# Reading a Two-Helix Binder Against Peptidyl-tRNA Hydrolase

The target is a peptidyl-tRNA hydrolase from a nematode of the order Rhabditida, an enzyme that frees tRNA from stalled peptides. The chain used here may be only one domain of it.

Target sequence: MGGIHSTNVINRQHKMVFVVNMSLKMGAGKLAAQVGHATLGVYRLAQRSEDGQHALDAWRISGEMKVVVKGHNTETLLDFFKQAKDLGLFAYIVSDAGRTQIPAGSRTVLGIFGPTHLVDLVTGELKLL

The binder is a 63-residue minibinder, and two of its helices supply most of the interface.

Starting design: PPFDAAAELADFGRALGNILRHMEENPGDRKTLARLFRIARKLLRYGAEDMPRKNRESLEAAQ

This is the structural model for those sequences.
């Protein structure tokens, strides 16, 4: 018999936010693919822990919310990556393979995943793409 | 989505604990400590100002 009032029930709104490096001037198709890479990267990262698996379950139940926002440059992405980790959020930075238009190893998109209010502390001031 | 005070308090505590652990791990690293203080201020302001406001708004909406 499980208690429905258990404090271990994860029933919180979660979201994924993707910070796009606007300095790279990516075309729409490349940008979309980079967001796809970030989604998979942060999802797989979260799958590796029990806490992450519970957060993903909560996110799935609440509609798998994804938000794309503008980041100024690589330094901004790296700073936000560190802030997300400081708060205990899942964070993943995509690096481009260098196939077209931008240098190999460029930091293209930062994916951040966790409880909405904590994610908003990191990225809430950034404008929607 | 509805405000869940217990869940937000748990998230707040976990985030604060993580920040404190990072501070303990990086004594003397001025750049890292400055970043940690910035995010800690945001978190504490949220806990002091936003969480109580959200709770009041949730209770008022239930009237």
């Amino acid at each position: 018999m499980g208690g429905i009032h258990s404090t271990n029930v994860i029933n919180r709104q979660h979201k994924m936010v993707f910070v796009v490096n606007m300095s790279l001037k990516m075309g729409a198709g490349k940008l979309a693919a980079q967001v796809g890479h970030a989604t998979l990267g942060v999802y797989r990262l979260a799958q590796r822990s029990e806490d992450g698996q519970h957060a993903l379950d909560a996110w799935r139940i609440s509609g798998e919310m994804k938000v794309v926002v503008k980041g100024h440059n690589t330094e901004t992405l790296l700073d936000f990556f560190k802030q997300a980790k400081d708060l205990g959020l899942f964070a993943y930075i995509v690096s481009d393979a260098g196939r077209t238009q931008i240098p190999a190893g460029s930091r293209t998109v930062l994916g951040i995943f966790g409880p909405t209010h904590l994610v908003d502390l990191v990225t809430g001031e950034l404008k929607l793409l | 989505p509805p405000f869940d005070a217990a869940a937000e308090l748990a998230d707040f505590g976990r985030a604060l604990g993580n920040i404190l652990r990072h501070m303990e791990e990086n004594p003397g690293d001025r750049k890292t400590l400055a970043r940690l203080f910035r995010i800690a201020r945001k978190l504490l302001r949220y806990g002091a100002e936003d969480m109580p406001r959200k709770n009041r708004e949730s209770l008022e909406a239930a009237q």

Every structure and every verdict below is a model's informed estimate; nothing here has been measured in a laboratory.

## The site and the starting interface

The site has three kinds of surface. One is charged and polar: the target's Asp79, Lys82, Gln83, Lys85 and Asp86. One is greasy: Leu87, Leu118, Leu121 and Val122. The third is an edge made of Asn11, Arg12, Gln13, Pro115 and His117.

In the starting model, helix 1 of the binder sets Glu8 and Asp11 near the target's His117 and Arg12, then runs past Leu87 and Asp86. Helix 2 places Arg35 and Arg38 by Asp86 and Asp79, Ile39 over Leu87 and Leu121, and Lys42 and Tyr46 toward the far end. Each round replaces one or more binder residues in the incumbent, the best design so far.

## His117, Leu121 and the acidic stretch

Round one pairs Glu8Leu + Lys42Asn. Glu8, on helix 1, rests against the target's His117. Lys42, on helix 2, uses its side chain to hydrogen-bond the backbone of Leu121. The predicted annotation for Glu8Leu + Lys42Asn is affinity-reducing, by a wide margin, and the incumbent stays. The model cannot settle on a binding pose, so there are no new contacts to read. One plausible factor is that asparagine is shorter than lysine and may not reach Leu121.

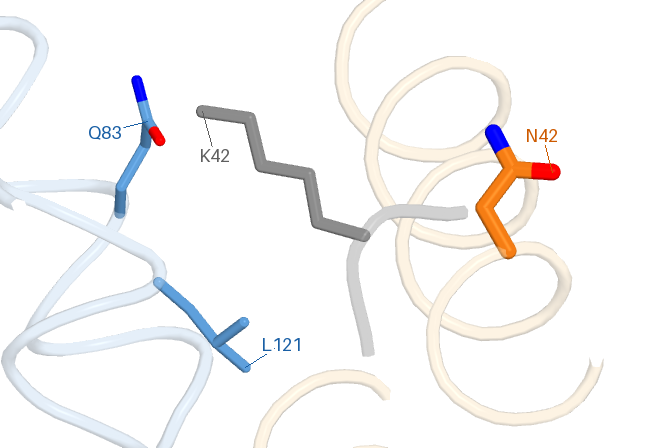
Lys42Asn beside the target's Gln83 and Leu121 (blue), with the old side chain in gray and the new one in orange, the variant laid onto the earlier design's pose. Each close-up shows one of several predicted models, with close polar atoms joined by dashes; the discussion ignores those that don't recur across predictions.

Round two combines Pro1Ile + Ala15Val + Arg35Phe. Pro1, in the leading loop, touches the target's Gln13. Ala15 nestles against Leu87 and Leu118. Arg35 forms a salt bridge with Asp86 and lies along Lys82 and Gln83, despite sharing a positive charge with Lys82. Next to the incumbent, the triple variant is predicted to bind the target far worse, so nothing is carried forward. Again the modelled pose is too uncertain to interpret. Phenylalanine has no charge to offer Asp86, which may be part of the problem, but the round cannot separate the three replacements.

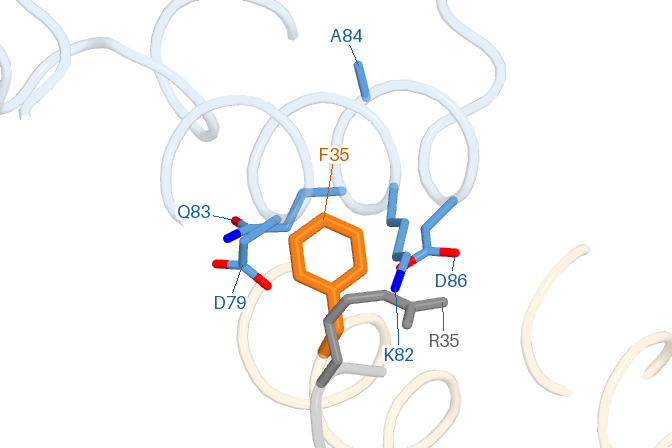
Arg35Phe near the target's Asp79, Lys82, Gln83, Ala84 and Asp86, with the variant laid onto the earlier design's pose.

Round three tries Glu8His + Asp11Gln + Arg38His. Glu8 is again the neighbor of His117. Asp11, one turn further along helix 1, forms a salt bridge with the target's Arg12 and also touches Pro115 and His117. Arg38, on helix 2, forms a salt bridge with Asp79. The variant's predicted affinity for the target decreases sharply, and the incumbent remains. No trustworthy pose emerges. Glutamine is neutral, so the attraction between Asp11 and Arg12 would be lost, a likely contributor among three candidates.

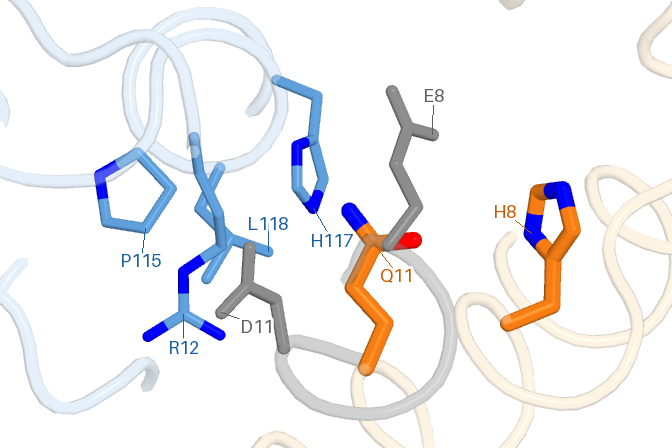
Asp11Gln and Glu8His facing the target's Arg12, Pro115, His117 and Leu118, with the variant laid onto the earlier design's pose.

## The Leu87 and Leu121 surface

Round four is a single replacement, Lys42Met. The lysine holds the backbone of the target's Leu121 through its side chain; methionine is similar in length but uncharged. The computed binding outlook for Lys42Met is likely negative, a plain loss rather than a collapse, and Lys42 stays. Met42 still lies against Leu121, but the hydrogen bond is gone. Greasy contact alone probably does not make up for that polar link.

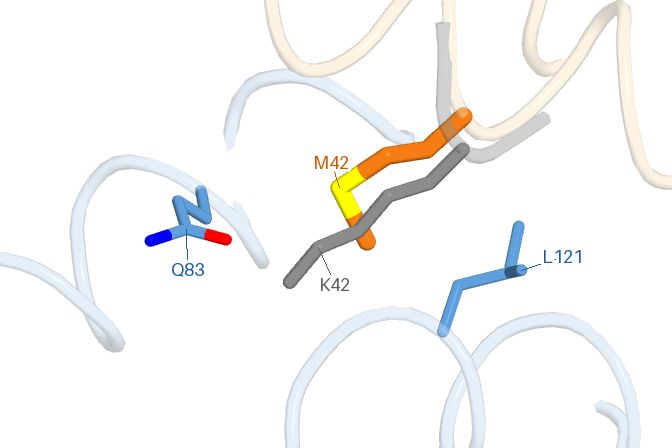
Lys42Met next to the target's Gln83 and Leu121.

Round five returns to that position with Glu8Gln + Ile39His + Lys42Ile. Glu8 sits by His117, Ile39 covers the target's Leu87 and Leu121, and Lys42 reaches the Leu121 backbone. The annotation is affinity-reducing, with a large predicted drop, and the incumbent is unchanged. The pose is not reliable enough to give contacts. Histidine is more polar than isoleucine and so probably suits the two leucines less well, though the other two replacements may share the blame.

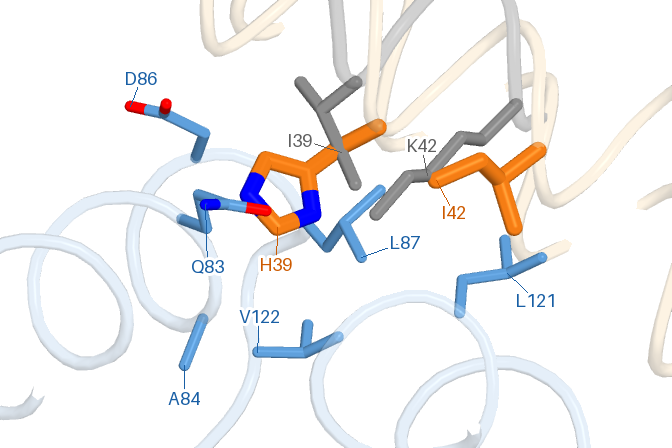
Ile39His and Lys42Ile near the target's Gln83, Ala84, Asp86, Leu87, Leu121 and Val122, with the variant laid onto the earlier design's pose.

Round six moves to helix 1 with Arg14Gln + Ala15His + Asn18Ser. Arg14 lies close to the target's Arg12, a pairing of like charges. Ala15 fits against Leu87 and Leu118. The Asn18 side chain hydrogen-bonds the backbone of Lys85 and Asp86. Next to the incumbent, this variant is expected to bind far worse, and none of the three is kept. The model offers no dependable pose. Histidine is much larger than alanine, so crowding against the leucines is one possible cause, unproven while Asn18 changes too.

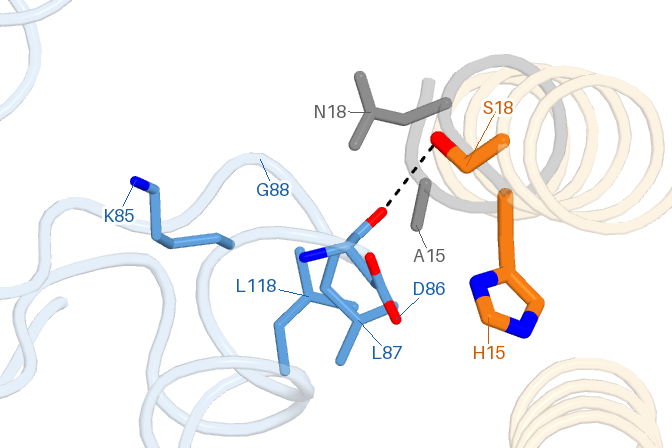
Asn18Ser and Ala15His near the target's Lys85, Asp86, Leu87, Gly88 and Leu118.

Round seven joins Pro1Asn + Ile39Val. Pro1 touches the target's Gln13, and Ile39 covers Leu87 and Leu121. The variant's predicted affinity increases by a large step, and both replacements are carried forward. Asn1 makes no lasting contact in the model. Val39 now meets Gln83, Asp86 and Leu87, while the unchanged Lys42 gains a hydrogen bond to Gln83. Valine's smaller size may leave room for that new arrangement, but the two replacements are never tested apart.

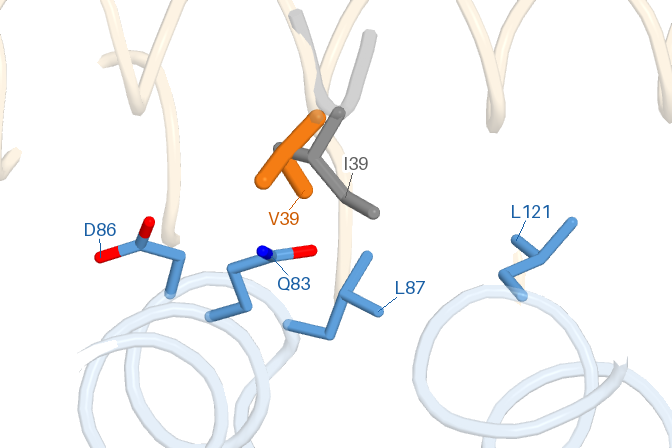
Ile39Val beside the target's Gln83, Asp86, Leu87 and Leu121.

## Asp79 and the loop at Gln13

Round eight tests Arg38Lys alone. Arg38 forms the salt bridge with the target's Asp79, and lysine keeps the positive charge. The predicted binding outlook is likely negative, a plain decline, so Arg38 stays. In the model, Lys38 has no steady partner on the target. Charge by itself seems not to be enough here; lysine's different size and shape may cost it the contact.

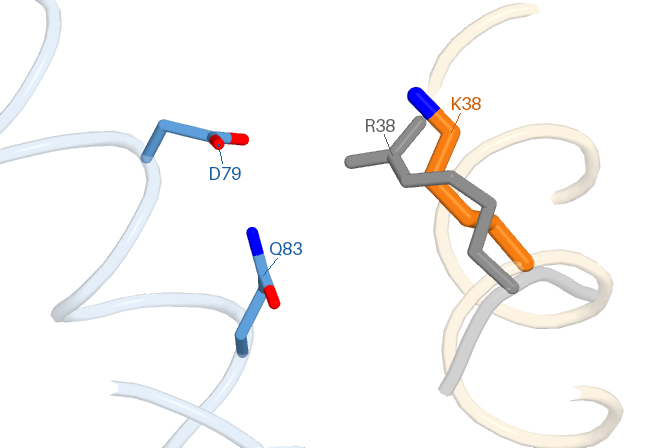
Arg38Lys near the target's Asp79 and Gln83.

Round nine takes the newly placed Asn1 and makes Asn1His. Before the change, Asn1 has no steady hold on the target. The predicted annotation for Asn1His is affinity-neutral, and the incumbent keeps asparagine. His1 does gain a hydrogen bond to the target's Gln13 and rests against it. An extra contact at the end of a loop may simply add little.

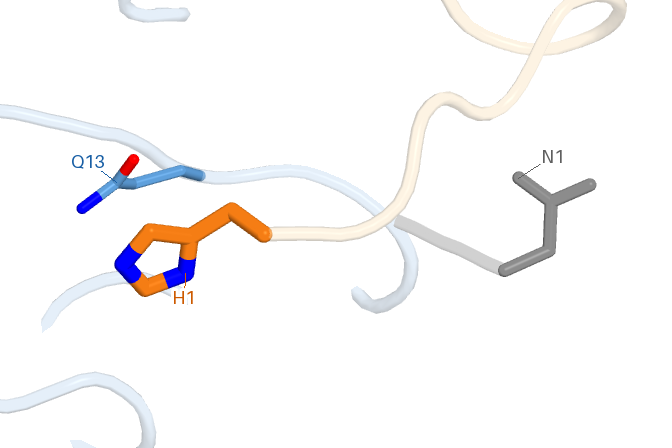
Asn1His beside the target's Gln13, with the old binder laid onto the new pose.

## The far end of helix 2 and the Asp86 corner

Round ten is Gly47Phe, near the end of helix 2 and just past Tyr46. Gly47 has no steady contact with the target. Next to the incumbent, the Gly47Phe variant is predicted to bind better, and Phe47 is carried forward. Yet Phe47 shows no steady contact either, so the interface does not explain the gain. Glycine tends to loosen helices, and removing it may firm up this one.

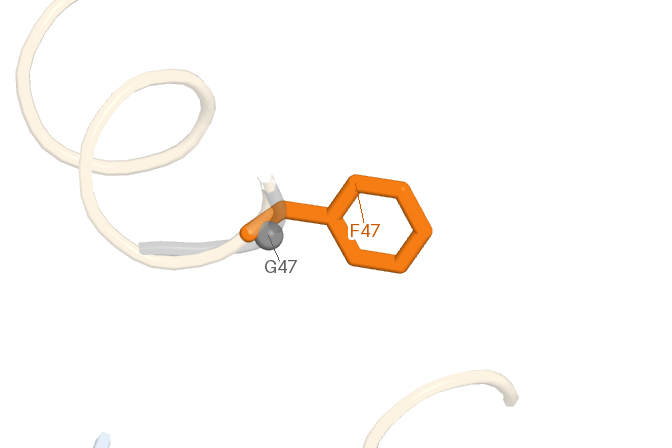
Gly47Phe on helix 2 of the binder, with no target residue close enough to be drawn.

Round eleven pairs Ile19Leu + Arg35Leu. Ile19, on helix 1, lies against the target's Asp86, the same residue that Arg35 holds by a salt bridge from helix 2. The variant's predicted affinity decreases strongly, and the incumbent stands. With no confident placement, the contacts cannot be compared. Leucine at 35 cannot pair with Asp86's charge, which is a reasonable suspect, but Ile19Leu changes the same corner.

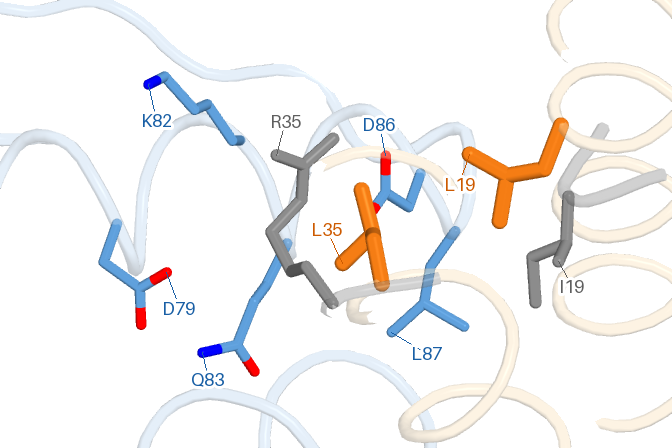
Arg35Leu and Ile19Leu around the target's Asp79, Lys82, Gln83, Asp86 and Leu87, with the variant laid onto the earlier design's pose.

Round twelve applies Ala15Arg + Arg35Gln + Val39Thr. In the current incumbent, Ala15 touches the target's Leu87, Arg35 keeps its salt bridge with Asp86, and Val39 lies against Gln83 and Leu87. The modelled outlook is likely negative, and heavily so; all three original residues stay. No clear pose survives. Neutral glutamine cannot replace arginine's charge beside Asp86, although a bulky arginine at 15 or a more polar threonine at 39 could matter as much.

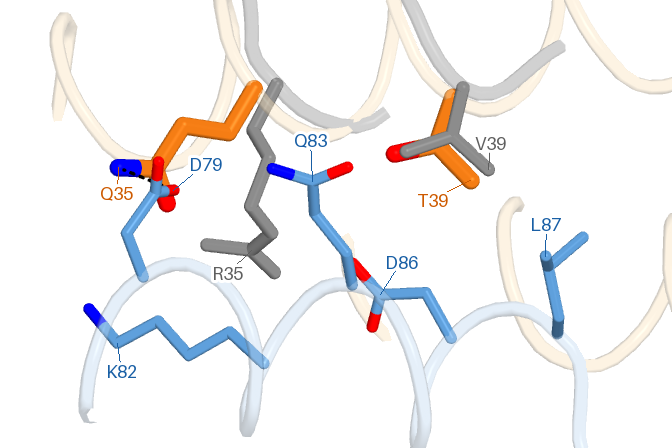
Arg35Gln and Val39Thr near the target's Asp79, Lys82, Gln83, Asp86 and Leu87.

## Helix 1 against Asp86, His117 and Arg12

Round thirteen joins Asn1Tyr + Ile19His. Asn1 now brushes the target's Gln13, and Ile19 lies against Asp86. The prediction marks this pair as strongly affinity-reducing, and the incumbent holds. The pose is too unsure to show why, and neither replacement is tested by itself.

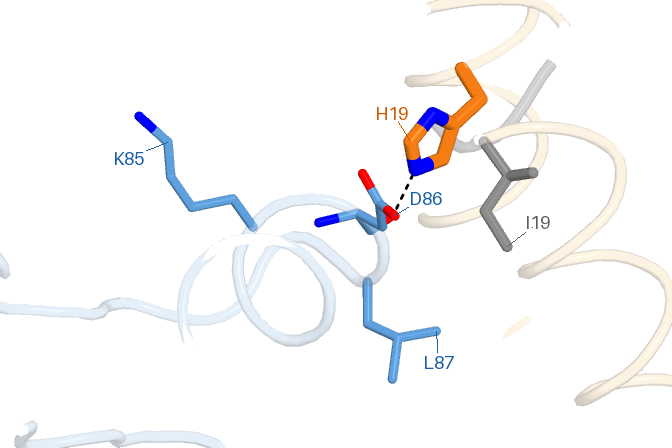
Ile19His near the target's Lys85, Asp86 and Leu87.

Round fourteen isolates position 8 with Glu8Tyr. Glu8 rests against the target's His117, and tyrosine offers an aromatic ring in its place. Next to the incumbent, the Glu8Tyr variant is predicted to bind much worse, so Glu8 remains. Tyr8 still touches His117, which means that losing the contact is not the explanation. The replacement does remove a negative charge, as do the leucine, histidine and glutamine tried earlier, and that may be what matters.

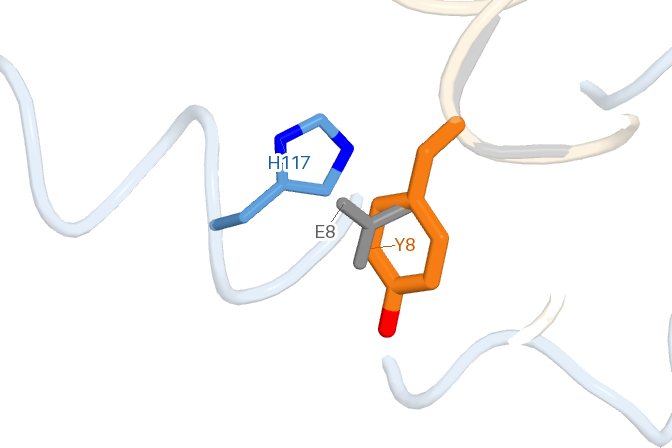
Glu8Tyr facing the target's His117.

Round fifteen combines Asp11Asn + Tyr46Glu. Asp11 now has a salt bridge with the target's Arg12, a hydrogen bond to His117, and contact with Pro115 and Leu118. Tyr46, on helix 2, also touches His117. The variant's computed affinity falls by a large amount, and both original residues are kept. The model finds no firm pose. Asparagine is close to aspartate in size but lacks its charge, so a weakened hold on Arg12 is likely, with the loss of the Tyr46 ring as a second possible cause.

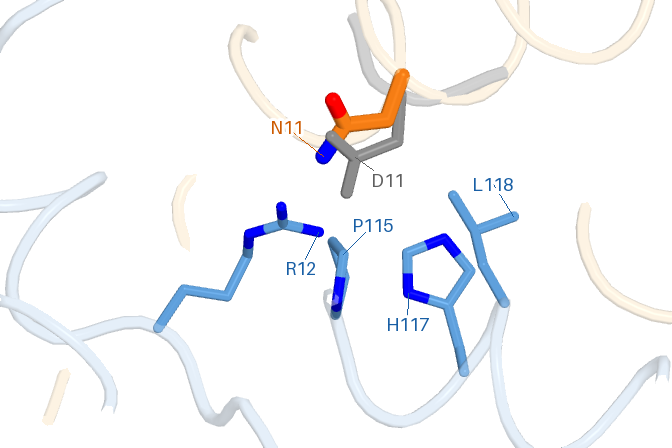
Asp11Asn near the target's Arg12, Pro115, His117 and Leu118.

## The leading loop and the Asp86 salt bridges

Round sixteen is Pro2Lys alone. Pro2, in the loop before helix 1, only grazes the target's Asn11. The predicted binding outlook for Pro2Lys is likely neutral, and the incumbent keeps proline for now. Lys2 grazes Asn11 in the same way, which fits the absence of any real change.

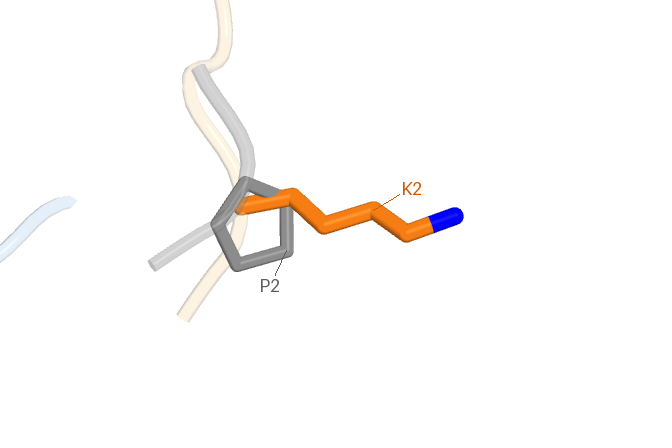
Pro2Lys in the leading loop, with no target residue close enough to be drawn.

Round seventeen brings Pro2Lys back with two partners, as Pro2Lys + His22Arg + Met51Phe. His22, on helix 1, hydrogen-bonds the target's Asp86, while Met51, far along helix 2, has no steady contact. The predicted annotation for the trio is affinity-enhancing, a plain gain, and all three are carried forward. Arg22 now forms a salt bridge with Asp86, an attraction between opposite charges that may well help. Phe51 touches nothing steadily. Since Pro2Lys alone is neutral, the gain probably lies with the other two, which are not separated.

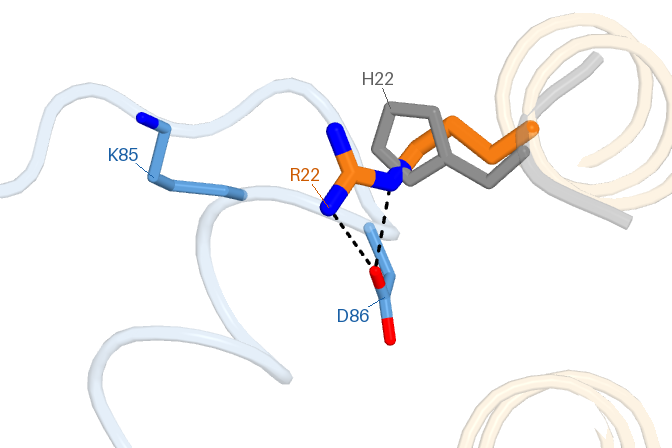
His22Arg beside the target's Lys85 and Asp86.

Round eighteen tries Asp4Glu. Asp4, in the leading loop, touches the target's Asn11. Next to the incumbent, the Asp4Glu variant is predicted to bind about equally well, so aspartate stays. Glu4 shifts to Arg12, and the binder's Phe3 picks up Asn11, while Asp11 loses its packing against Arg12. The gains and losses appear to cancel.

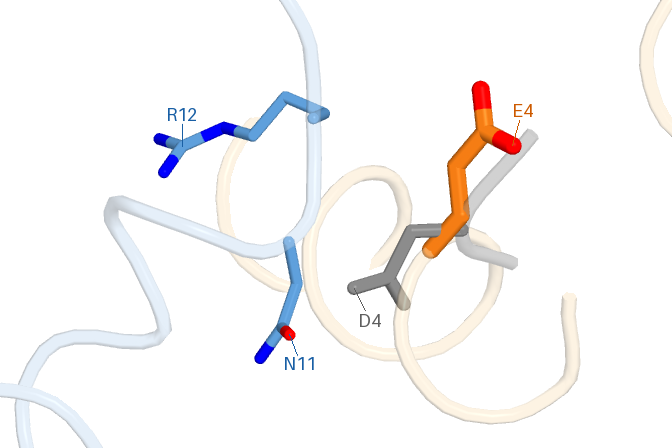
Asp4Glu near the target's Asn11 and Arg12.

Round nineteen gathers Asn18His + Arg22Tyr + Arg35Lys. Asn18 holds the backbone of the target's Lys85 and Asp86, while Arg22 and Arg35 both form salt bridges with Asp86. The variant's predicted affinity decreases greatly, and the incumbent stands. No reliable pose appears. Tyrosine gives up the charge at 22, a likely cost; lysine keeps it at 35, so the blame there is less clear.

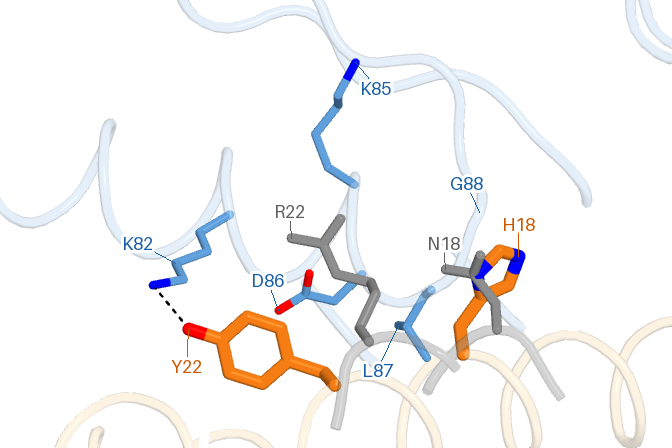
Asn18His and Arg22Tyr near the target's Lys82, Lys85, Asp86, Leu87 and Gly88.

## The best design overall

The incumbent after round seventeen is the best of the series, and it is predicted to bind far better than the start. It carries Pro1Asn, Pro2Lys, His22Arg, Ile39Val, Gly47Phe and Met51Phe. In its confidently modelled interface, Phe47 now touches the target's His117, a contact absent when that residue first arrives.

Final design: NKFDAAAELADFGRALGNILRRMEENPGDRKTLARLFRVARKLLRYFAEDFPRKNRESLEAAQ

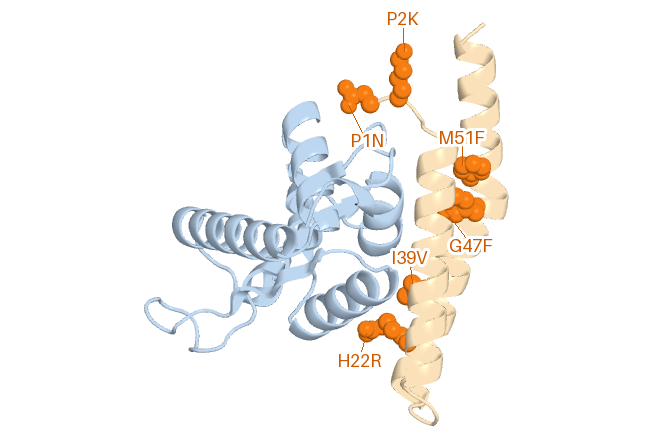
The whole final complex, with the target in pale blue, the binder in pale orange, and the side chains that differ from the start as orange spheres.

## What this target wants from a binder

The predictions favor a binder that answers charge with charge. Near the target's Arg12 and His117, they favor acidic residues at 8 and 11. Every neutral replacement at 8 does far worse, including tyrosine on its own; the evidence at 11 comes only from combined changes.

Around Asp86, they favor arginine at 22 and 35, with Asn18 holding the nearby backbone. Every round that alters Arg35 or Asn18 does badly, but always alongside other changes. Arg38 has firmer support, because even lysine loses the link to Asp79.

Against Leu87, the predictions favor a small residue at 15 and a compact greasy one at 39. Valine at 39 arrives with a large gain, while histidine and threonine appear only in failed combinations, as do the larger residues at 15. Lys42 should stay: methionine alone costs affinity, and asparagine and isoleucine fare no better in company.

The leading loop is more forgiving: Asn1His, Pro2Lys and Asp4Glu are each neutral alone. At the far end of helix 2, Phe47 is favored over glycine, though its benefit is not fully explained by contacts. Above all, the predictions advise against neutralizing the charged anchors or crowding the small residue beside Leu87.